Antibody replacements against a Micrococcales sterol carrier protein domain

The surface this antibody covers runs from a set of strands bearing charged side chains, across neighbouring loops, to a largely nonpolar stretch of helix. It belongs to a sterol carrier protein domain-containing protein from Micrococcales, and the sequence here may be just one domain of it.

Target: MRVLDVPAALSARRYSADGRLVLQIRDALGFADGTWELTSDGGVVTVNAADGGSPDLSMDVTDLGSVYLGAVNPVTLASAGRIREHTPGAALAARHMFAVERPAHCLTHF

Starting antibody Fv: VH: QVQLQQPGAELVKPGASVKLSCKASGYTFTHERMHWVKQRPGHGLEWIGEIRPKDGKTNYNEKIQKKATLTADKSSSTAFMQLSSLTSEDSAVYYCARGYMLQAFDVWGAGTTVTVSS VL: DILLTQSPAILSVSPGERVSFSCRASQSVEILLHWYQQRTNGSPRLLIKYISVRESGIPSRFSGSGSGTDFTLSINSVESEDIANYYCQQSLARPYTFGSGTKLEIK

The two are predicted to dock like this:
């Protein structure tokens, strides 16, 4: 799955925990590049373009898709070097916020 | 490099009000919540409340008689706490602290000692 | 409100000893449990966040562990600069709460 509209996708779900993360997203095709502030507060989700400062996590848009679906643990991706953690604990915070009771399941692609 | 600057002391009379300041530097003030914490001598740490500087939204500790009003001035990167109707039980050190990500308090001010005496 | 119970109130140890601080929550706080050090006349300093994540600049002798309701802060070889009060704090639910603290003394 490829996320084409990152702020829309991030805004379209609820999160299992409140928190704030700044996500730098890279897209080799150039369409989904951006740095986004994701906030969940009392179940209210907001996503804004970041105003500056360092991101908490950097990742490719395809890795964001895997995390968004609950398919892959962000801590594992960080250990493998696919996600860069700029703030200690940010990958764990992402795991906590993006956790699903039943992970999204994608058996096949056609 | 991230700092929260608080005045060291305030001496006030019973029944008066005081406005405590917390000036932030080294980060974008509007990005993070600011928390306020009370510490009385011989007592532990007590969360008073928080403010989101971006929109001024506040949450207060409902178990404490509401003495505090939290505000923020984005142009000066300063959070404020006004304490009203002061009594001797309000004599304490008051800290501001930045909440980050999942609201660990990663940066603290040095605290303002408020002394309420006649 | 989520009550955090710290025990014991005072720990007295010799330099170089291992020490452990206990924090028990009245209900699960998930991973949202953090530890602070406060030296005499100082402000609190974040040591450990999210149970086990050491904050930048915190010496490796500090570690955190636990899950759900039972949490431990450990110092594997106590140094004289570690004389302080230690507090746990939860950020799962408002009002955010702190434990009553454990004072570390060096014999």
């Amino acid at each position: 799955m490829r996320v084409l509209d990152v702020p829309a996708a991030l805004s379209a779900r609820r999160y299992s925990a409140d928190g704030r993360l700044v996500l730098q997203i890279r897209d080799a095709l150039g369409f989904a590049d951006g740095t986004w502030e994701l906030t969940s507060d009392g179940g209210v989700v907001t996503v804004n373009a970041a105003d500056g400062g360092s991101p908490d996590l950097s990742m490719d848009v395809t890795d964001l898709g895997s995390v968004y679906l609950g398919a892959v643990n962000p801590v594992t991706l960080a250990s493998a070097g696919r996600i860069r953690e700029h703030t200690p604990g940010a990958a764990l915070a992402a795991r906590h916020m993006f956790a699903v009771e039943r992970p999204a399941h994608c058996l096949t692609h056609f | 490099q991230v700092q929260l600057q608080q005045p060291g002391a305030e001496l006030v009379k019973p029944g008066a009000s005081v406005k405590l300041s917390c000036k932030a530097s080294g980060y974008t003030f509007t990005h993070e919540r600011m928390h306020w914490v009370k510490q009385r001598p011989g007592h532990g740490l007590e969360w008073i409340g928080e403010i989101r500087p971006k929109d001024g939204k506040t949450n207060y500790n409902e178990k404490i008689q509401k003495k505090a009003t939290l505000t923020a001035d984005k142009s000066s990167s300063t959070a404020f706490m006004q304490l009203s109707s002061l009594t001797s039980e309000d004599s304490a050190v008051y800290y501001c602290a930045r909440g980050y990500m999942l609201q660990a308090f990663d940066v603290w001010g040095a605290g303002t000692t408020v002394t309420v005496s006649s | 409100d989520i009550l955090l119970t710290q025990s014991p109130a005072i720990l007295s140890v010799s330099p170089g000893e291992r020490v452990s601080f206990s924090c028990r929550a009245s209900q699960s706080v998930e991973i949202l449990l953090h530890w602070y050090q406060q030296r005499t006349n100082g402000s609190p300093r974040l040591l450990i966040k999210y149970i086990s994540v050491r904050e930048s600049g915190i010496p490796s002798r500090f570690s955190g562990s636990g899950s759900g309701t039972d949490f431990t802060l450990s110092i594997n070889s106590v140094e004289s600069e570690d004389i302080a009060n230690y507090y746990c704090q939860q950020s799962l639910a408002r009002p955010y709460t702190f434990g009553s603290g454990t004072k570390l003394e060096i014999k």

All structures and binding changes described here are computed predictions, not laboratory observations. Numbering is sequential along each chain and follows no antibody scheme. Antibody residues are marked heavy or light, and all others belong to the target.

In the starting design, heavy R33, heavy R52, heavy K57 and light R94 form salt bridges with target D41, while heavy E32 pairs with target R20. Heavy M101 and heavy L102 lie against the strands and helix, and the light chain covers target P88, G89, L92 and H96. Each mutant is made from the best design so far and compared with it.

1. Heavy R33W and light E30R together are expected to enhance affinity. In CDR-H1, tryptophan gives up the arginine's salt bridge and only grazes target D41. In CDR-L1, the new arginine still rests against target H96, but hydrogen-bonds to the backbone of S16, whereas the glutamate bonds to H96. Elsewhere, heavy H31 loses its packing against R20, and heavy K54 its salt bridge with E37. Neither replacement can be credited alone, and both are carried forward.

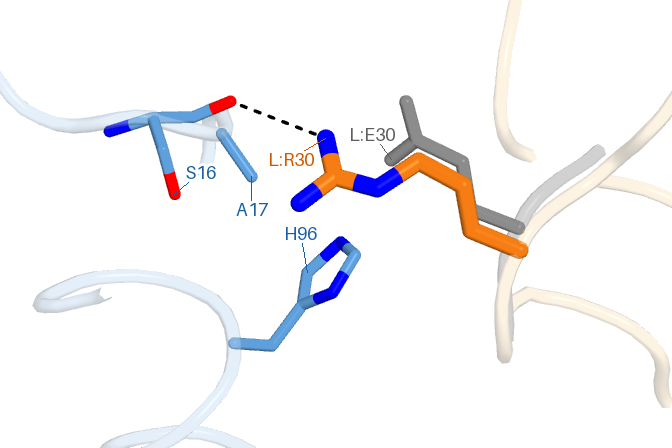
Light E30R is shown near target S16, A17 and H96, with the old side chain gray, the new one orange and target residues blue. Only one of the repeated predictions is pictured each time, with dashes for its possible hydrogen bonds; the description keeps to bonds found in a majority of the models.

2. Heavy Y100F is predicted to weaken binding greatly. The CDR-H3 ring still leans on target T87, but removing the hydroxyl ends the hydrogen bond to D56, and light K49 loses its packing against P88. One possible reading is that a wholly nonpolar side chain is poorly suited to this partly polar spot. Tyrosine stays.

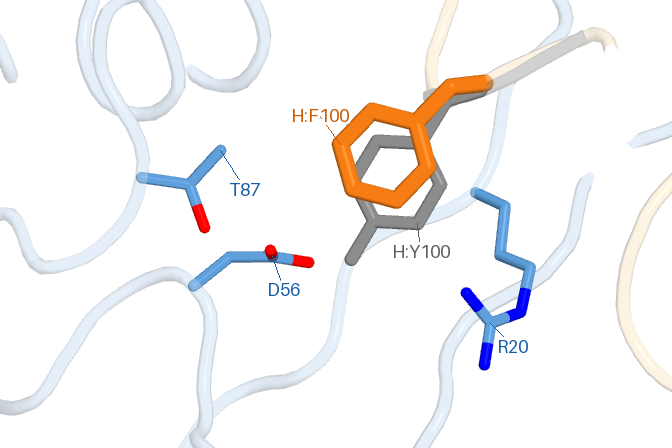
Heavy Y100F is shown with target R20, D56 and T87.

3. Light K49R is expected to leave affinity about the same. The framework lysine lies against target P88 and hydrogen-bonds to its backbone, whereas arginine only brushes T87 and P88. This suggests that the lysine's contacts contribute little on balance. The replacement is not kept.

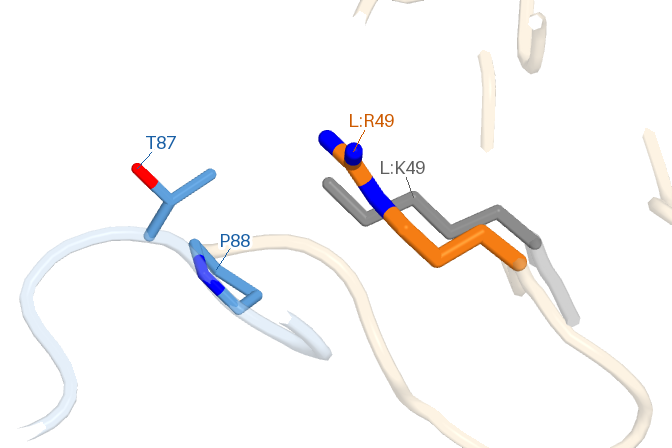
Light K49R appears beside target T87 and P88.

4. The heavy L102N mutant is expected to be a much weaker binder and is discarded. The CDR-H3 leucine nestles against A93, H96 and M97 on the target helix. The mutant cannot be placed reliably on the target, so its contacts are unknown. Asparagine is similar in size but polar, and probably a poor match for this nonpolar patch.

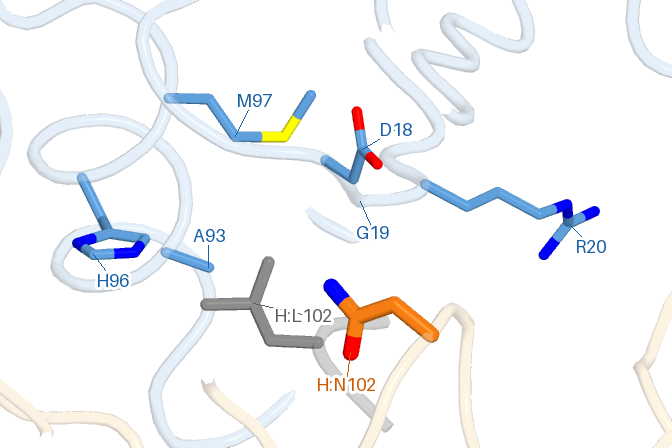
Heavy L102N, laid onto the earlier design's pose, is shown with target residues including A93, H96 and M97.

5. For heavy R52E, the predicted effect is strongly negative. The CDR-H2 arginine forms a salt bridge with target D41, and with glutamate no dependable bound arrangement emerges. Reversing the charge likely turns attraction to D41 into repulsion. Arginine is retained.

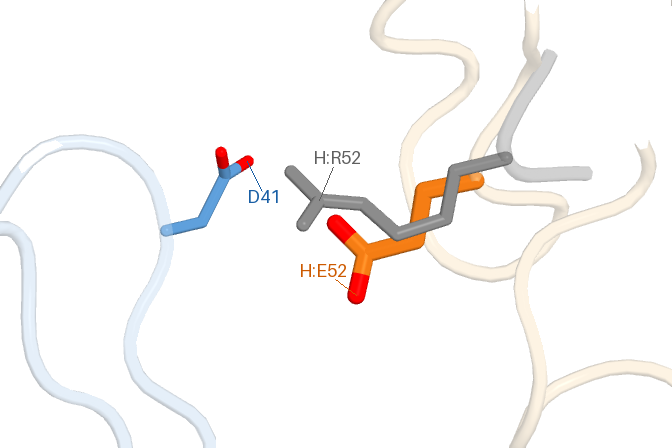
Heavy R52E is shown with target D41.

6. Heavy K57N combined with light L32I is predicted to impair binding. In CDR-H2, the lysine's salt bridge with target D41 disappears, and asparagine finds no lasting partner. In CDR-L1, isoleucine settles against H96, which the leucine hardly reaches. The lost charge pair plausibly outweighs the added packing, although the two effects are not separated. Neither replacement is kept.

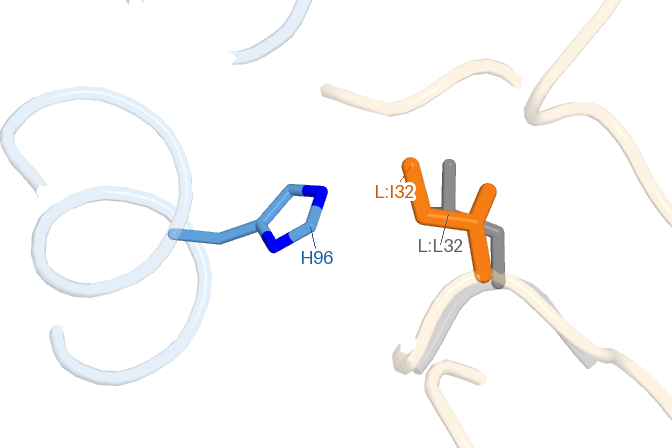
Light L32I appears next to target H96.

7. Heavy E32D is predicted to strengthen binding. This CDR-H1 position keeps its salt bridge with target R20 while losing the glutamate's packing against that residue. The shorter side chain may hold the charge in place with less flexibility to give up, though the contacts alone do not explain the gain. Aspartate is carried forward.

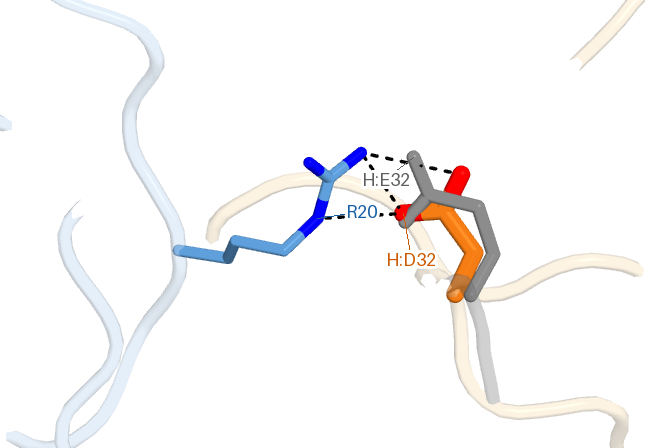
Heavy E32D is shown with target R20.

8. Light Y50A is expected to reduce affinity sharply. The CDR-L2 tyrosine lies over target G89, where the lack of a side chain lets a ring come close, while alanine merely skims L92. The losses extend to CDR-H3: heavy M101 loses its backbone hydrogen bond with R20, and heavy L102 its packing against H96 and M97. The ring may therefore help seat the wider interface, and it stays.

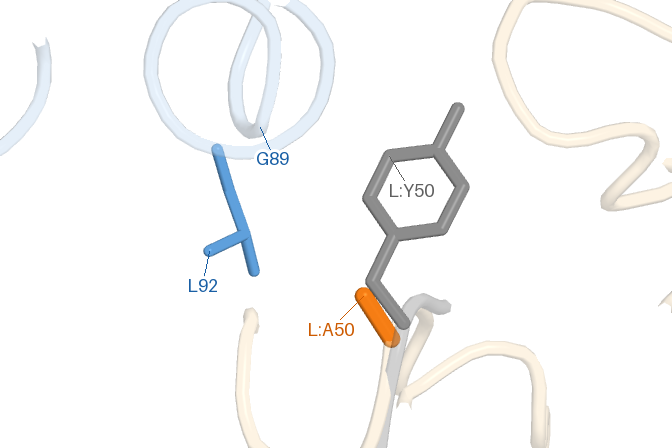
Light Y50A appears with target G89 and L92.

9. With heavy T28I, the predicted effect is neutral. The CDR-H1 threonine scarcely reaches target D51, while isoleucine rests against G52. Heavy H31 trades its contacts with E37 for a hydrogen bond to R20, and heavy Y100 loses packing against D56. These shifts seem to cancel out, and threonine remains.

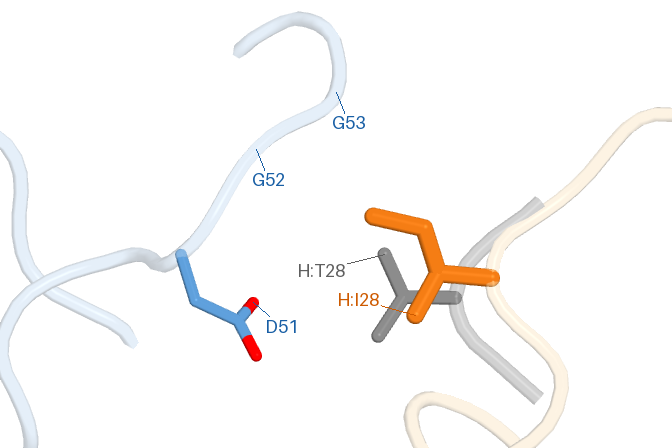
Heavy T28I is shown near target D51, G52 and G53.

10. Light R54K is predicted neither to improve nor to impair binding. Both side chains make only glancing contact with target P88, so exchanging one positive residue for another in this part of CDR-L2 probably changes little. The replacement is not adopted.

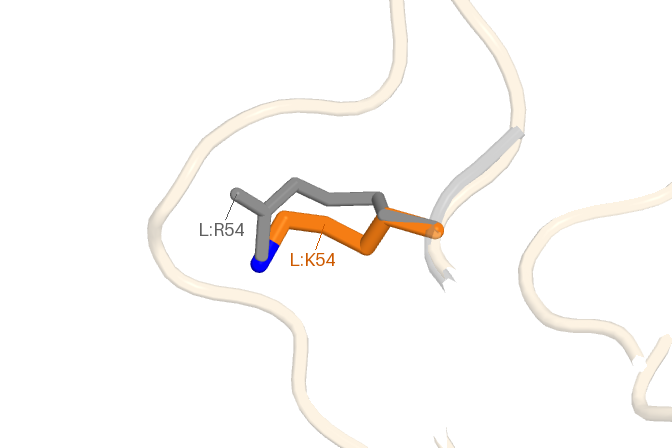
Light R54K is shown alone, with no target residue close enough to be drawn.

11. The heavy W33H mutant is expected to be a weaker binder. Histidine gains a hydrogen bond to target D41, which tryptophan only grazes, so the contacts do not account for the result. Perhaps the larger ring supports the surrounding antibody loops in a way that matters more than a direct polar contact. Tryptophan stays.

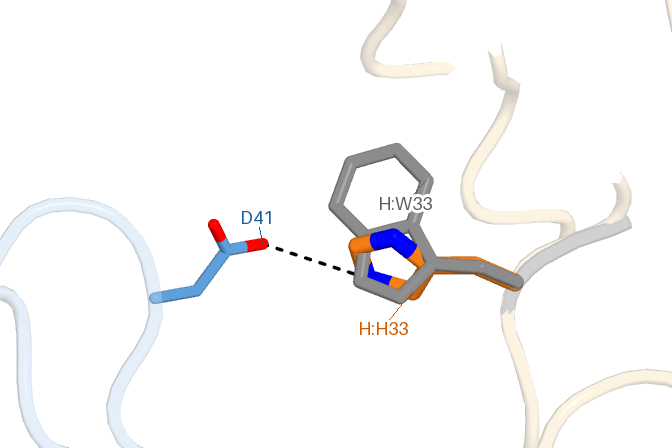
Heavy W33H appears beside target D41.

12. Heavy Y100E is predicted to improve binding. The tyrosine hydrogen-bonds to target D56 and lies against D56 and T87, whereas glutamate has no persistent target contact. Meanwhile, light L32 gains packing against H96, and light Y50 against L92. The hydrogen bond is thus dispensable, and its loss cannot by itself explain the phenylalanine result. The position may favor a polar side chain, with glutamate also letting the light chain settle closer to the helix. Glutamate is carried forward.

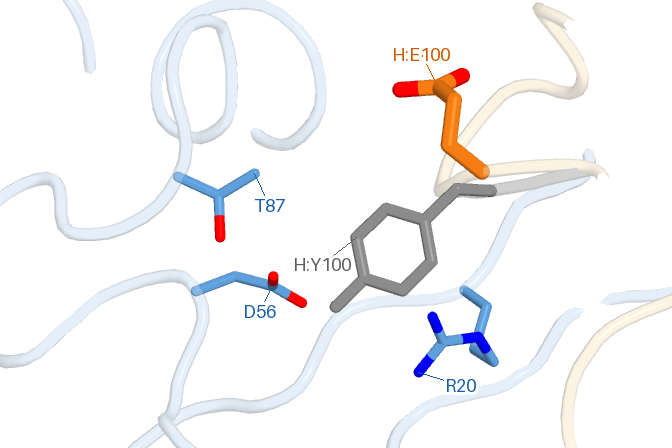
Heavy Y100E is shown with target R20, D56 and T87.

13. Heavy T28I, now made in the design carrying heavy E100, is again expected to leave affinity essentially unchanged. Packing against target G52 replaces a faint contact with D51, while heavy H31 loses packing against E37. The trade appears even in this background too, and the replacement is not kept.

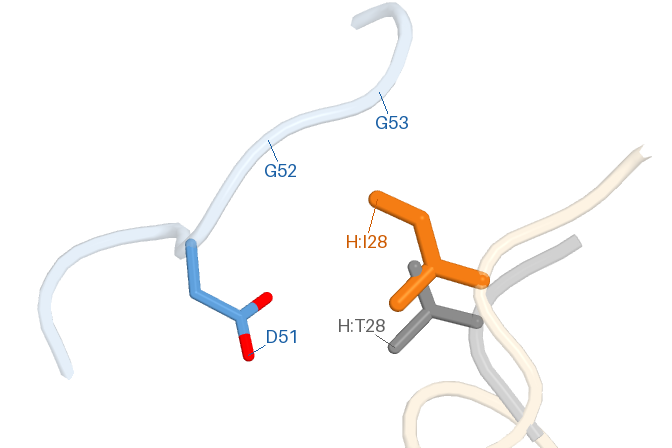
Heavy T28I appears alongside target D51, G52 and G53.

14. Heavy R52K together with heavy M101K is predicted to impair binding severely. Heavy K52 keeps the positive charge but loses the salt bridge with target D41, only brushing T39. Heavy K101 retains the backbone hydrogen bond with R20 and gains a salt bridge with D56. However, it gives up the methionine's packing against L21, T87, A90 and A93, and brings its charge close to the similarly positive R20. Either replacement could be responsible, or both, and neither is kept.

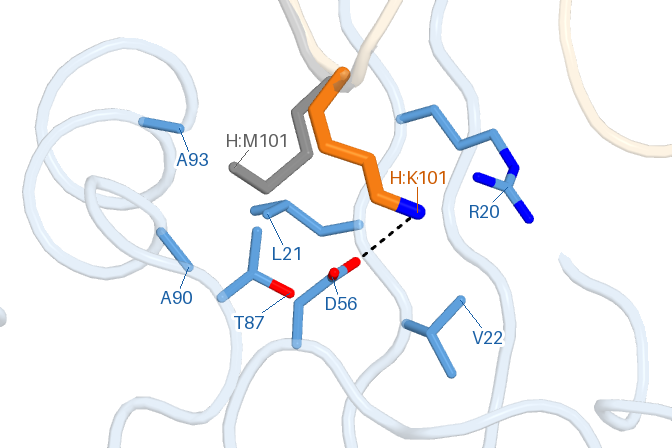
Heavy M101K is shown among target R20, L21, V22, D56, T87, A90 and A93.

15. Light L32S has no appreciable predicted effect on binding. Serine replaces the leucine's packing against target H96 with a hydrogen bond, and light R30 gains hydrogen bonds to S16 and the backbone of H96. Polar groups must shed water to form such bonds, which may be why they bring no net benefit. Leucine remains.

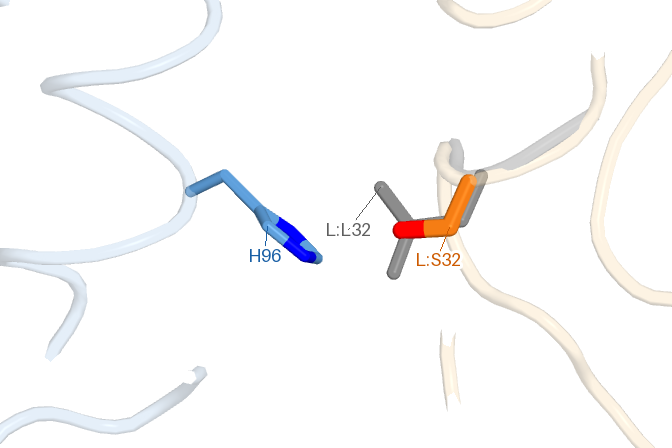
Light L32S is shown with target H96.

The best design overall is mutant 12, which carries heavy E32D, heavy R33W, heavy Y100E and light E30R. It is expected to be a much stronger binder than the starting antibody, and its interface is modelled with confidence.

Final design: VH: QVQLQQPGAELVKPGASVKLSCKASGYTFTHDWMHWVKQRPGHGLEWIGEIRPKDGKTNYNEKIQKKATLTADKSSSTAFMQLSSLTSEDSAVYYCARGEMLQAFDVWGAGTTVTVSS VL: DILLTQSPAILSVSPGERVSFSCRASQSVRILLHWYQQRTNGSPRLLIKYISVRESGIPSRFSGSGSGTDFTLSINSVESEDIANYYCQQSLARPYTFGSGTKLEIK

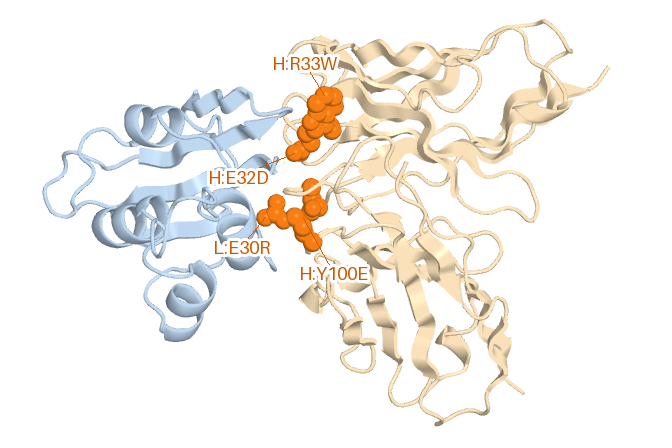
The whole final complex is shown with the target pale blue, the antibody pale orange and the side chains that differ from the start as orange spheres.

Against this target, the predictions favor complementary charges on the strands: heavy R52, heavy K57 and light R94 around target D41, and the short acidic heavy D32 opposite R20. Toward the helix they favor nonpolar side chains, with heavy M101 against L21, A90 and A93, heavy L102 against A93 and H96, and the ring of light Y50 over G89 and L92. They also favor heavy W33 together with light R30, and glutamate over either aromatic residue tried at heavy position 100.

The predictions argue against an acid at heavy 52, asparagine at heavy 102, phenylalanine at heavy 100 and removal of the ring at light 50. Less certainly, because they appear only in paired replacements, lysine at heavy 52 or heavy 101 and loss of the charge at heavy 57 are also disfavored. Extra hydrogen bonds alone, as with heavy W33H and light L32S, do not raise predicted affinity.